# Reading the mutations of a minibinder against an Erwinia tracheiphila phage protein

The surface this binder covers, on a phage protein from Erwinia tracheiphila, is formed by beta strands and a neighbouring helix. The strands offer backbone groups for hydrogen bonding, and both elements display hydrophobic side chains among polar and charged ones. The binder is a helical protein of 89 residues.

Target sequence: MPAKLLMKEILQVTPDSKAELVIWEVDPAVKTSNHKYKYRLAYIVSNTCVVRYDNEAGKGDHKHIGDTEVKTIFTTVQQLLKDFWTDVKIFQR

Starting binder sequence: MKGLIRSLLNLDGSSPESIASKLVSAVAFLAELDEEEAESFRREFKRSLRESGRTEEEIRRIKDLLEALAEDWSPEQKEFVRSVFRDYR

Folding the sequences together gives this model.
Amino acid sequence: MPAKLLMKEILQVTPDSKAELVIWEVDPAVKTSNHKYKYRLAYIVSNTCVVRYDNEAGKGDHKHIGDTEVKTIFTTVQQLLKDFWTDVKIFQR
Amino acid sequence: MKGLIRSLLNLDGSSPESIASKLVSAVAFLAELDEEEAESFRREFKRSLRESGRTEEEIRRIKDLLEALAEDWSPEQKEFVRSVFRDYR
């Protein structure tokens, strides 16, 4: 019934950017997902969220890259985090 | 990305939950490091953990949190994390 917090961290990436990572294990699963996790991963540059991965209510697994919203396919927490950091690295350029 | 590595290695004042989160993040980031860099990170993380003065109860809490997130880890990733705690007493 209650969500179980598995990850909650804020990581400084550069002096003017940070990553905020939150992952819950939920039972029952989020309605639009066939996995047991609820998450929000955000990369924020000078108060603007430029990369976000989430599966919040009703939208399923998706990401926002700047102004573009794209559906994603969830496999594992590890792959989710790896994909997130890949997108962050691209923005670092 | 040097700033990220430094954030992941800074365990001073971190809660067991934060330490576990940092290690999980590091595992996800390891693919961006060559073998030498990954080994250096492991050594530094282990040293930072030892220097942070954690009790056995805190270490157990960290391990429990990691187990909840590790079910999809490869044997190599699991061994990487286990090596961080192997000599911790």
């Amino acid at each position: 019934m209650p969500a179980k917090l598995l990850m909650k961290e804020i990581l400084q990436v550069t002096p003017d950017s940070k990553a905020e990572l939150v992952i819950w294990e939920v039972d029952p699963a989020v309605k639009t997902s066939n996995h047991k996790y609820k998450y929000r991963l955000a990369y924020i540059v000078s108060n603007t969220c430029v990369v976000r991965y989430d599966n919040e209510a009703g939208k399923g697994d998706h990401k926002h890259i700047g102004d573009t919203e794209v559906k994603t396919i969830f496999t594992t927490v590890q792959q989710l985090l790896k994909d997130f950091w890949t997108d962050v690295k691209i923005f670092q350029r | 990305m040097k700033g990220l590595i430094r954030s992941l290695l800074n365990l001073d004042g971190s809660s067991p939950e934060s330490i576990a989160s940092k290690l999980v993040s590091a595992v996800a980031f390891l693919a961006e490091l060559d073998e030498e860099e990954a080994e250096s990170f492991r050594r530094e993380f282990k040293r930072s953990l030892r220097e942070s003065g954690r009790t056995e109860e805190e270490i157990r809490r960290i391990k429990d949190l990691l187990e909840a997130l590790a079910e999809d880890w490869s044997p190599e990733q699991k061994e990487f994390v286990r090596s961080v705690f192997r000599d911790y007493r």

At the outset, the binder's first helix rests on target Leu11 and Trp85. Its second helix runs from target Met7 and Glu9 across to Leu81 and Lys89, while its fourth helix and the following loop meet target Leu6, Thr76 and Gln78.

All structures and binding outcomes here are computed predictions, not measurements. Each mutant is compared with the parent sequence, meaning the best design so far. Mutated residues always belong to the binder.

## 1. Positions 28 and 68

Our model suggests that mutating alanine 28 to serine and alanine 68 to isoleucine leaves recognition of the target about the same. In helix 2, Ala28 packs against target Leu81, which serine only grazes. In helix 4, isoleucine firms up a faint contact with target Leu6. The effects may cancel or both be small, and neither mutation is kept.

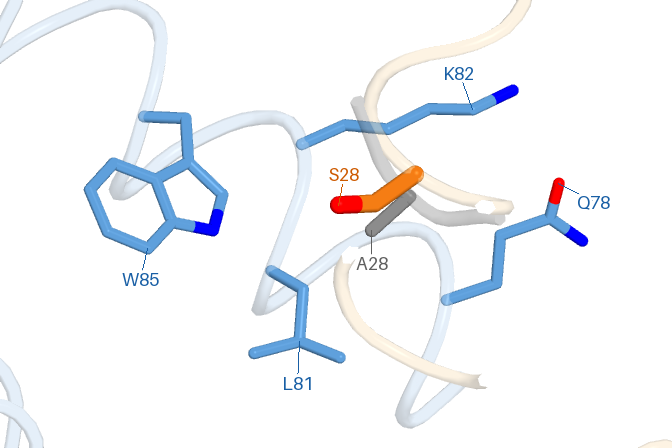
Alanine 28 (gray) to serine (orange), with target Gln78, Leu81, Lys82 and Trp85 in blue. Dashes in these pictures mark polar contacts in a single prediction; the text goes by what most predictions agree on, which may be fewer bonds.

## 2. Positions 25 and 71

If serine 25 to glycine and glutamate 71 to threonine are engineered into this binder, the target is predicted to find it a looser partner. Ser25 brushes target Met7, Leu11, Leu21 and Trp85, and the loop residue Glu71 forms a salt bridge with target Lys36. The mutant cannot be placed reliably, so a less stable helix 2 and a missing charge pair are only plausible causes.

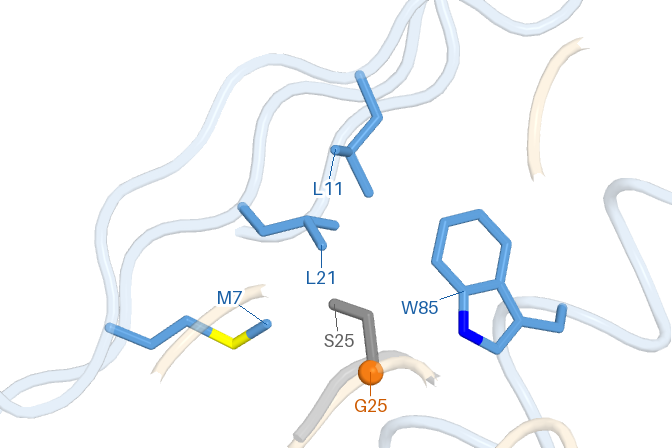
Serine 25 to glycine, beside target Met7, Leu11, Leu21 and Trp85.

## 3. Positions 22 and 72

The mutant with lysine 22 to glutamine and aspartate 72 to asparagine is predicted to bind far more weakly than the parent sequence. Lys22 lies against target Glu9 and Leu11, and Asp72 against target Thr76. Both mutations remove a charge, but with no dependable model of the complex, neither can be singled out.

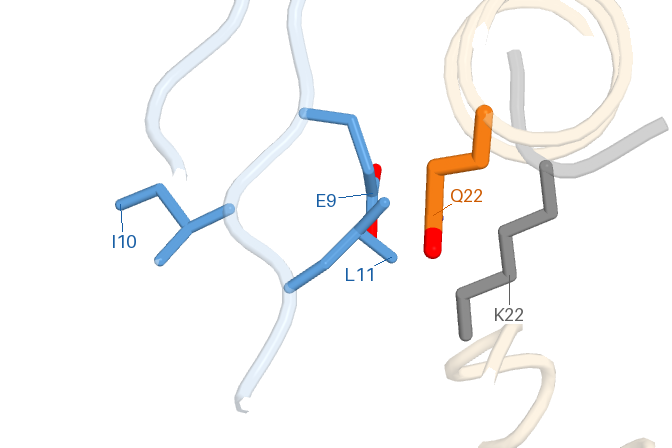
Lysine 22 to glutamine, overlaid on the parent's pose near target Glu9, Ile10 and Leu11.

## 4. Positions 24 and 72

Our model suggests that valine 24 to methionine with aspartate 72 to serine has little effect on recognition. The new residues keep the old contacts, with target Met7 and Thr76 respectively. A charge at position 72 therefore seems dispensable here. The parent sequence stays.

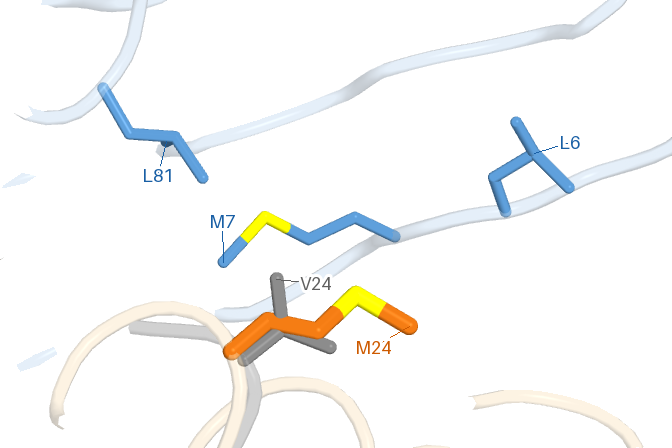
Valine 24 to methionine, with target Leu6, Met7 and Leu81.

## 5. Positions 22 and 68

With lysine 22 to tyrosine and alanine 68 to leucine, the binder is expected to be a much looser partner. No trustworthy bound arrangement emerges. Position 68 has already accepted a larger residue, so suspicion falls on losing Lys22, whose flexible, positive side chain suits target Glu9.

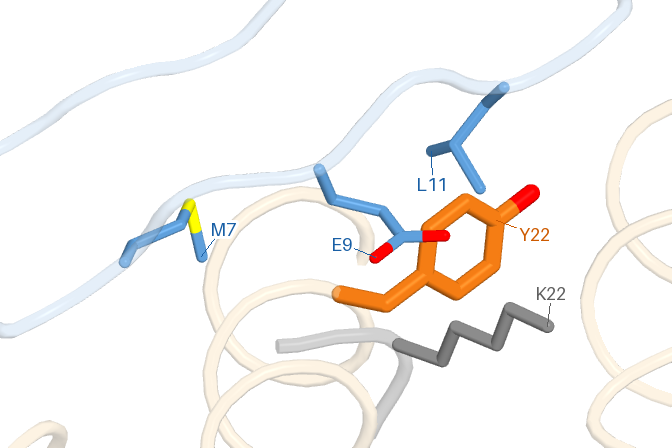
Lysine 22 to tyrosine, overlaid on the parent's pose near target Met7, Glu9 and Leu11.

## 6. Position 65

The leucine 65 to arginine mutant is predicted to be a far stronger binder than the parent sequence. Leu65, in helix 4, makes no lasting contact with the target. The longer arginine packs against target Leu6 and hydrogen bonds to its backbone, probably anchoring this helix to the strand. Binder Leu4 also gains packing on target Val13. This mutation is carried forward.

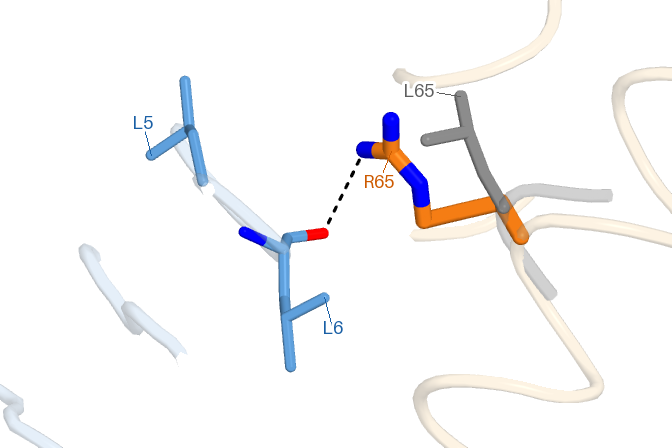
Leucine 65 to arginine, with target Leu5 and Leu6.

## 7. Positions 24, 28 and 42

Our model suggests that valine 24 to leucine, alanine 28 to glycine and arginine 42 to alanine together greatly hinder recognition. Leu24 still meets target Met7, and position 42, in helix 3, has no steady contact either way. Gly28 trades packing on target Leu81 for a backbone hydrogen bond to target Gln78, while binder Glu32 loses contacts with target Thr86 and Lys89. Helix 2 may be sitting differently.

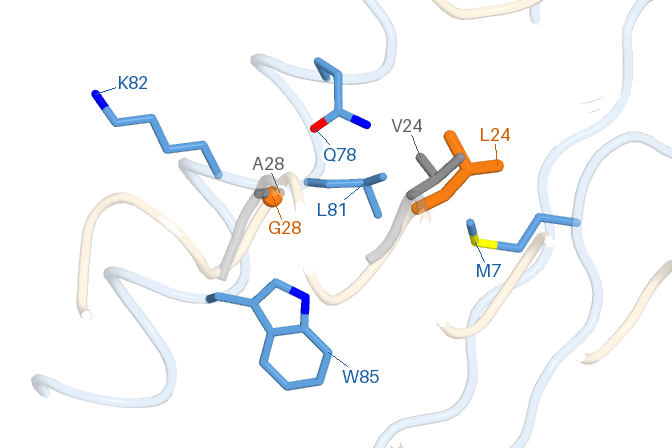
Alanine 28 to glycine and valine 24 to leucine, with target Met7, Gln78 and Leu81.

## 8. Positions 3, 21 and 28

If glycine 3 to arginine, serine 21 to alanine and alanine 28 to leucine are introduced, the modelled partnership is much looser. Arg3 settles on target Gln12, Val13 and Thr14, Ala21 keeps serine's packing, and Leu28 adds target Gln78. Yet binder Val24 leaves target Met7 and binder Ala31 leaves target Lys82. New contacts need not make up for those displaced.

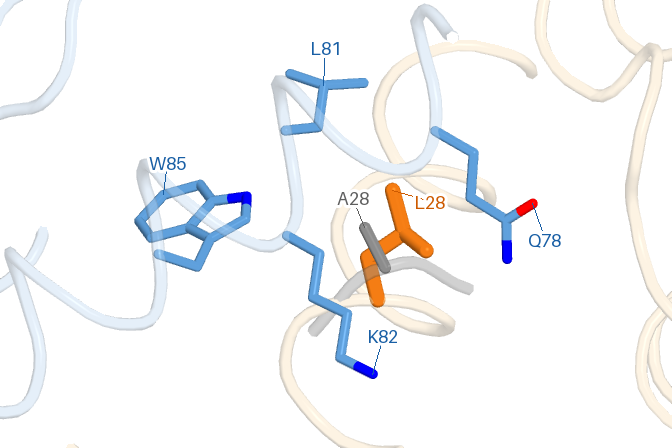
Alanine 28 to leucine, with target Gln78, Leu81, Lys82 and Trp85.

## 9. Positions 7, 29 and 31

The mutant combining serine 7 to valine, phenylalanine 29 to histidine and alanine 31 to isoleucine is computed to bind far more weakly. Valine lacks the hydroxyl that bonds to the backbone of target Gln12, and histidine gives up phenylalanine's packing on target Trp85. Ile31 still touches target Lys82. Binder Leu4 and Leu8 also lose target Leu11, suggesting that helix 1 slips.

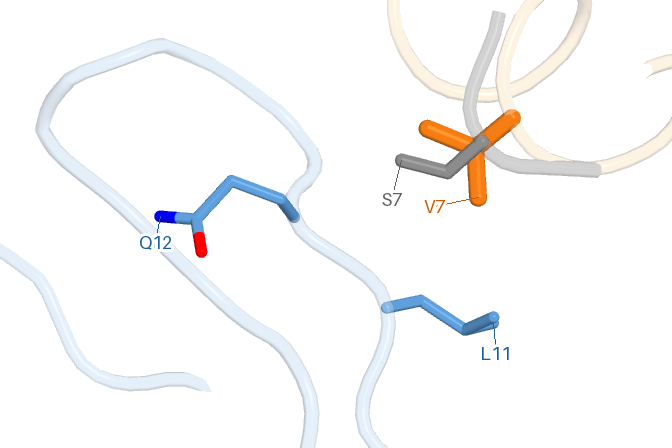
Serine 7 to valine, with target Leu11 and Gln12.

## 10. Positions 27 and 32

Our model suggests that valine 27 to isoleucine with glutamate 32 to histidine enhances recognition. Position 27 only skims target Gln78 before and after. His32 preserves glutamate's contacts with target Trp85, Thr86 and Lys89 and adds a hydrogen bond to the backbone of target Lys82. Unlike glutamate, histidine can donate to a carbonyl, making it the likelier contributor, though it is not tested alone. Both mutations join the parent sequence.

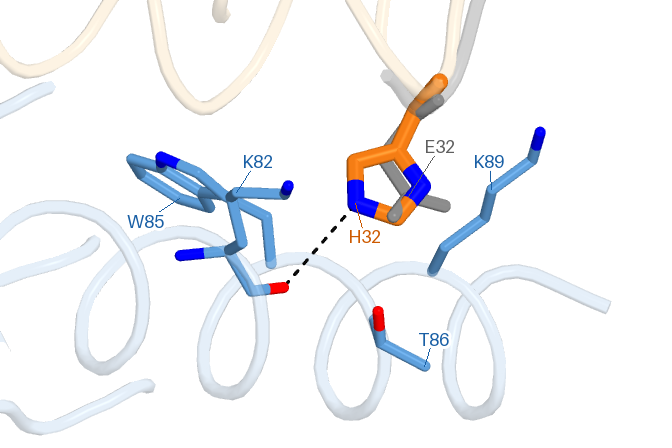
Glutamate 32 to histidine, with target Lys82, Trp85, Thr86 and Lys89.

## 11. Position 28

If alanine 28 to leucine is engineered in alone, the target is predicted to find the binder a far looser partner. Leucine packs against target Gln78 and Leu81, but binder Ser25, Phe29 and His32 all lose contacts with target Trp85. The extra bulk probably props the two helices apart, which may also explain mutant 8.

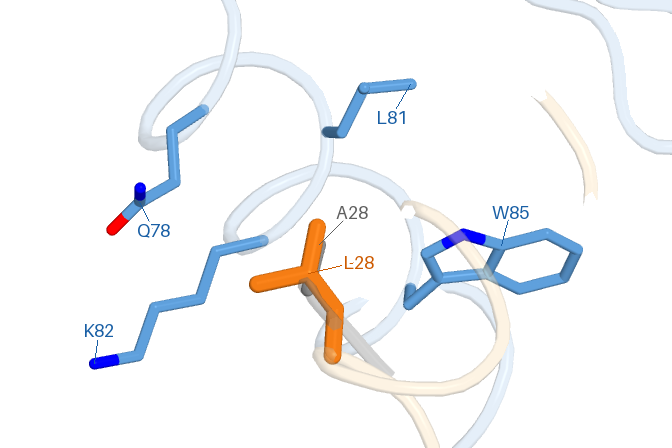
Alanine 28 to leucine, beside target Gln78, Leu81, Lys82 and Trp85.

## 12. Positions 69 and 73

The mutant with leucine 69 to arginine and tryptophan 73 to asparagine is predicted to be a much weaker binder. Arg69 exchanges packing on target Leu6 for a bond to its backbone, and Asn73 scarcely reaches target Gln78, which tryptophan both packs against and bonds to. Helix 1 loses contacts too. A bond like that of Arg65 apparently cannot offset these losses.

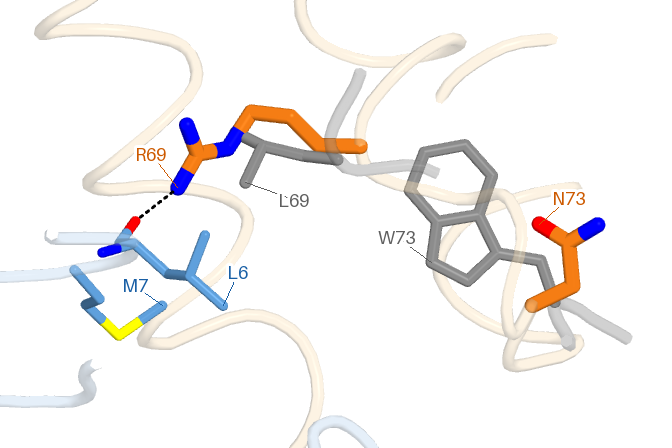
Leucine 69 to arginine and tryptophan 73 to asparagine, with the parent overlaid on the new pose and target Leu6 and Met7 drawn.

## 13. Positions 1, 18 and 71

Our model suggests that methionine 1 to alanine, serine 18 to alanine and glutamate 71 to isoleucine strongly hinder recognition. Ala1 drops already faint contacts, and Ala18 loses serine's hydrogen bond to target Glu9. Glu71, which in this parent bonds to target Tyr37 and rests on target Thr76, gives way to packing on target Val77 and Gln78. The lost hydrogen bonds are a likely cost.

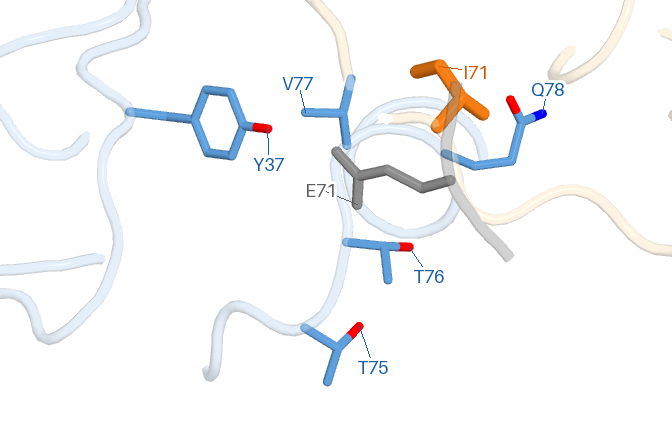
Glutamate 71 to isoleucine, with target Tyr37, Thr76, Val77 and Gln78.

## 14. Positions 1 and 71

With methionine 1 to phenylalanine and glutamate 71 to glutamine, the binder is expected to be a looser partner. Phe1 gains packing on target Lys89 and Gln92, but Gln71 holds no steady contact, and binder His32 stops packing on target Lys89. Since glutamine resembles glutamate in shape, the charge may matter.

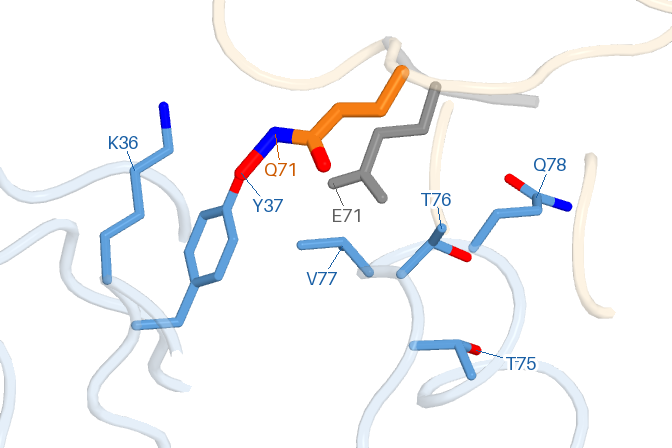
Glutamate 71 to glutamine, with target Lys36, Tyr37 and Thr76.

## 15. Positions 4 and 73

The mutant with leucine 4 to phenylalanine and tryptophan 73 to phenylalanine is computed to bind far more weakly. Phe4 still packs on target Leu11, Val13 and Trp85, but its backbone no longer bonds to that of target Gln12, perhaps because the ring shifts helix 1. Phe73 touches target Gln78 but lacks tryptophan's hydrogen bond donor.

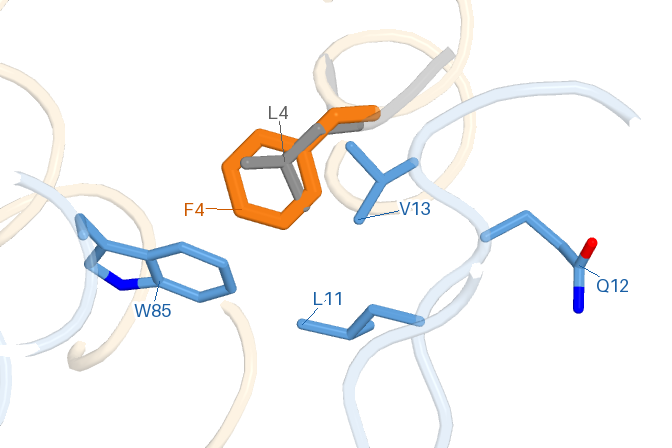
Leucine 4 to phenylalanine, with target Leu11, Gln12, Val13 and Trp85.

## 16. Positions 4, 8 and 72

Our model suggests that leucine 4 to phenylalanine, leucine 8 to glutamine and aspartate 72 to threonine severely hinder recognition. In the parent sequence both leucines cover target Leu11, and Asp72 bonds to target Thr76. The mutant's placement is uncertain, but a bulky ring and a polar amide plausibly fit that hydrophobic patch poorly.

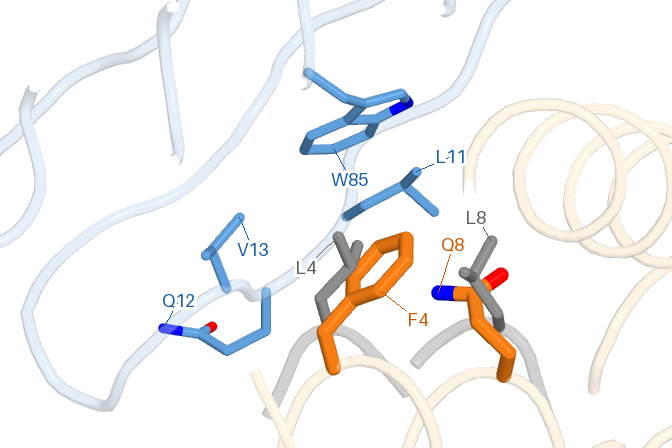
Leucine 4 to phenylalanine and leucine 8 to glutamine, with target Leu11, Gln12, Val13 and Trp85.

## 17. Positions 4 and 71

If leucine 4 to isoleucine and glutamate 71 to leucine are introduced, the predicted partnership is looser. Ile4 keeps the backbone bond to target Gln12 but loses target Leu11. Leu71 touches target Val77 and cannot bond to target Tyr37. Side chain shape at one site and polarity at the other may both count.

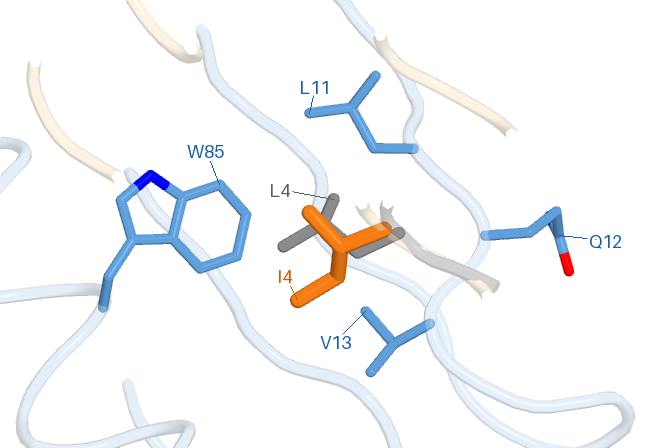
Leucine 4 to isoleucine, with target Leu11, Gln12, Val13 and Trp85.

## 18. Positions 25, 29 and 31

The mutant with serine 25 to isoleucine, phenylalanine 29 to tyrosine and alanine 31 to leucine is predicted to bind more strongly than the parent sequence. Ser25 offers only a backbone hydrogen bond to target Trp85, whereas isoleucine nestles among target Met7, Glu9, Leu11, Leu21, Leu81 and Trp85. Tyr29 stays on target Trp85, and Leu31 reaches target Lys82.

Filling the largely hydrophobic hollow between strands and helix is the likeliest benefit, although no mutant isolates it. Some contacts are lost, including the bond from binder His32 to target Thr86. All three mutations are carried forward.

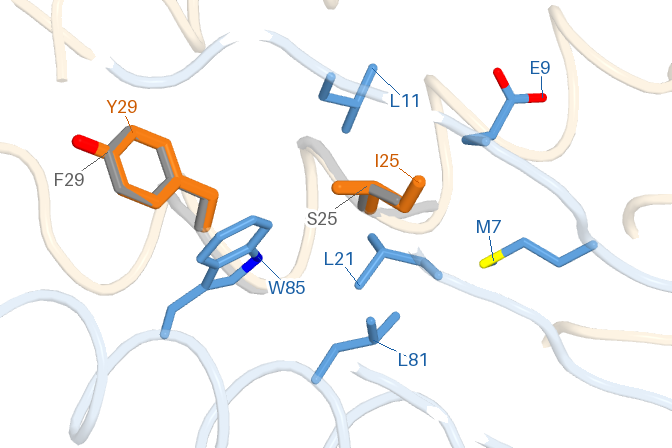
Serine 25 to isoleucine and phenylalanine 29 to tyrosine, with target Met7, Leu11, Leu21, Leu81 and Trp85.

## 19. Positions 21, 22 and 24

Our model suggests that serine 21 to alanine, lysine 22 to arginine and valine 24 to leucine hinder recognition. Ala21 packs as before, Arg22 forms a salt bridge with target Glu9, and Leu24 extends to target Leu81. However, binder Ile25 loses that same leucine, and binder His32 loses its bond to target Lys82. Leu24 may be crowding its neighbour, and the parent sequence stays.

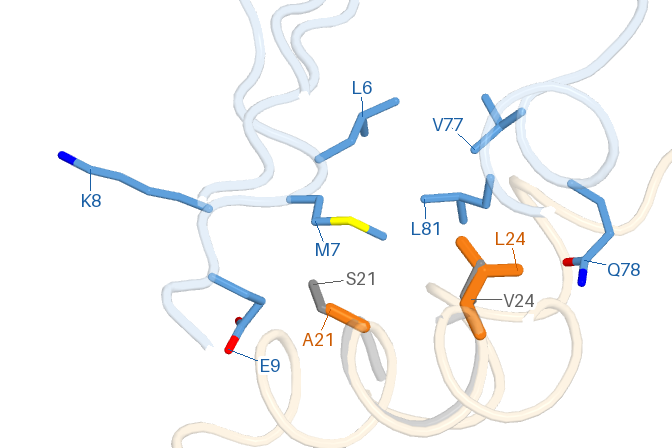
Serine 21 to alanine and valine 24 to leucine, with target Met7, Glu9 and Leu81.

## The resulting design

The best design is mutant 18, predicted to bind far better than the starting sequence, with a confidently modelled interface. It carries leucine 65 to arginine, valine 27 to isoleucine, glutamate 32 to histidine, serine 25 to isoleucine, phenylalanine 29 to tyrosine and alanine 31 to leucine.

Final binder sequence: MKGLIRSLLNLDGSSPESIASKLVIAIAYLLHLDEEEAESFRREFKRSLRESGRTEEEIRRIKDRLEALAEDWSPEQKEFVRSVFRDYR

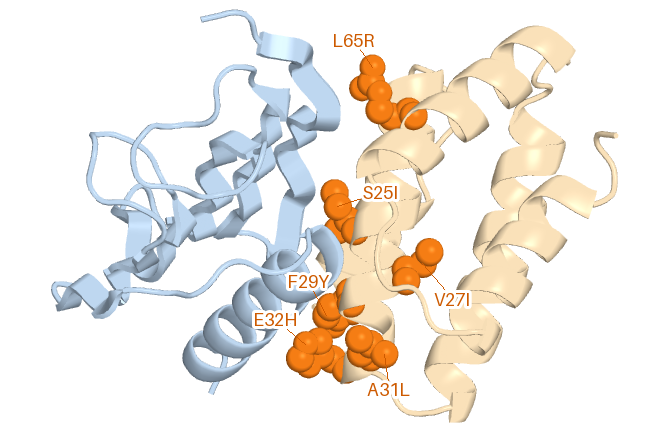
The final complex, with the target pale blue, the binder pale orange and the side chains that differ from the start as orange spheres.

## What this target wants from a binder

The clearest evidence comes from single mutations: the predictions favor arginine at binder position 65, reaching the strand backbone at target Leu6, and a small residue such as alanine at 28, facing target Leu81.

The other preferences are inferred from combined mutations. In helix 2, the predictions favor a branched hydrophobic residue at 25, an aromatic ring at 29 against target Trp85, histidine at 32, and Ser18 and Lys22 beside target Glu9. In helix 1, they favor leucines at 4 and 8 over target Leu11, with Ser7 bonding to the backbone of target Gln12. Further along the binder, they favor keeping Leu69, Glu71 and Trp73.

The predictions argue against leucine's bulk at 28, phenylalanine at 4 and uncharged replacements at 22 or 71. They also warn against gaining a local contact at the cost of those that hold helix 2 against target Trp85.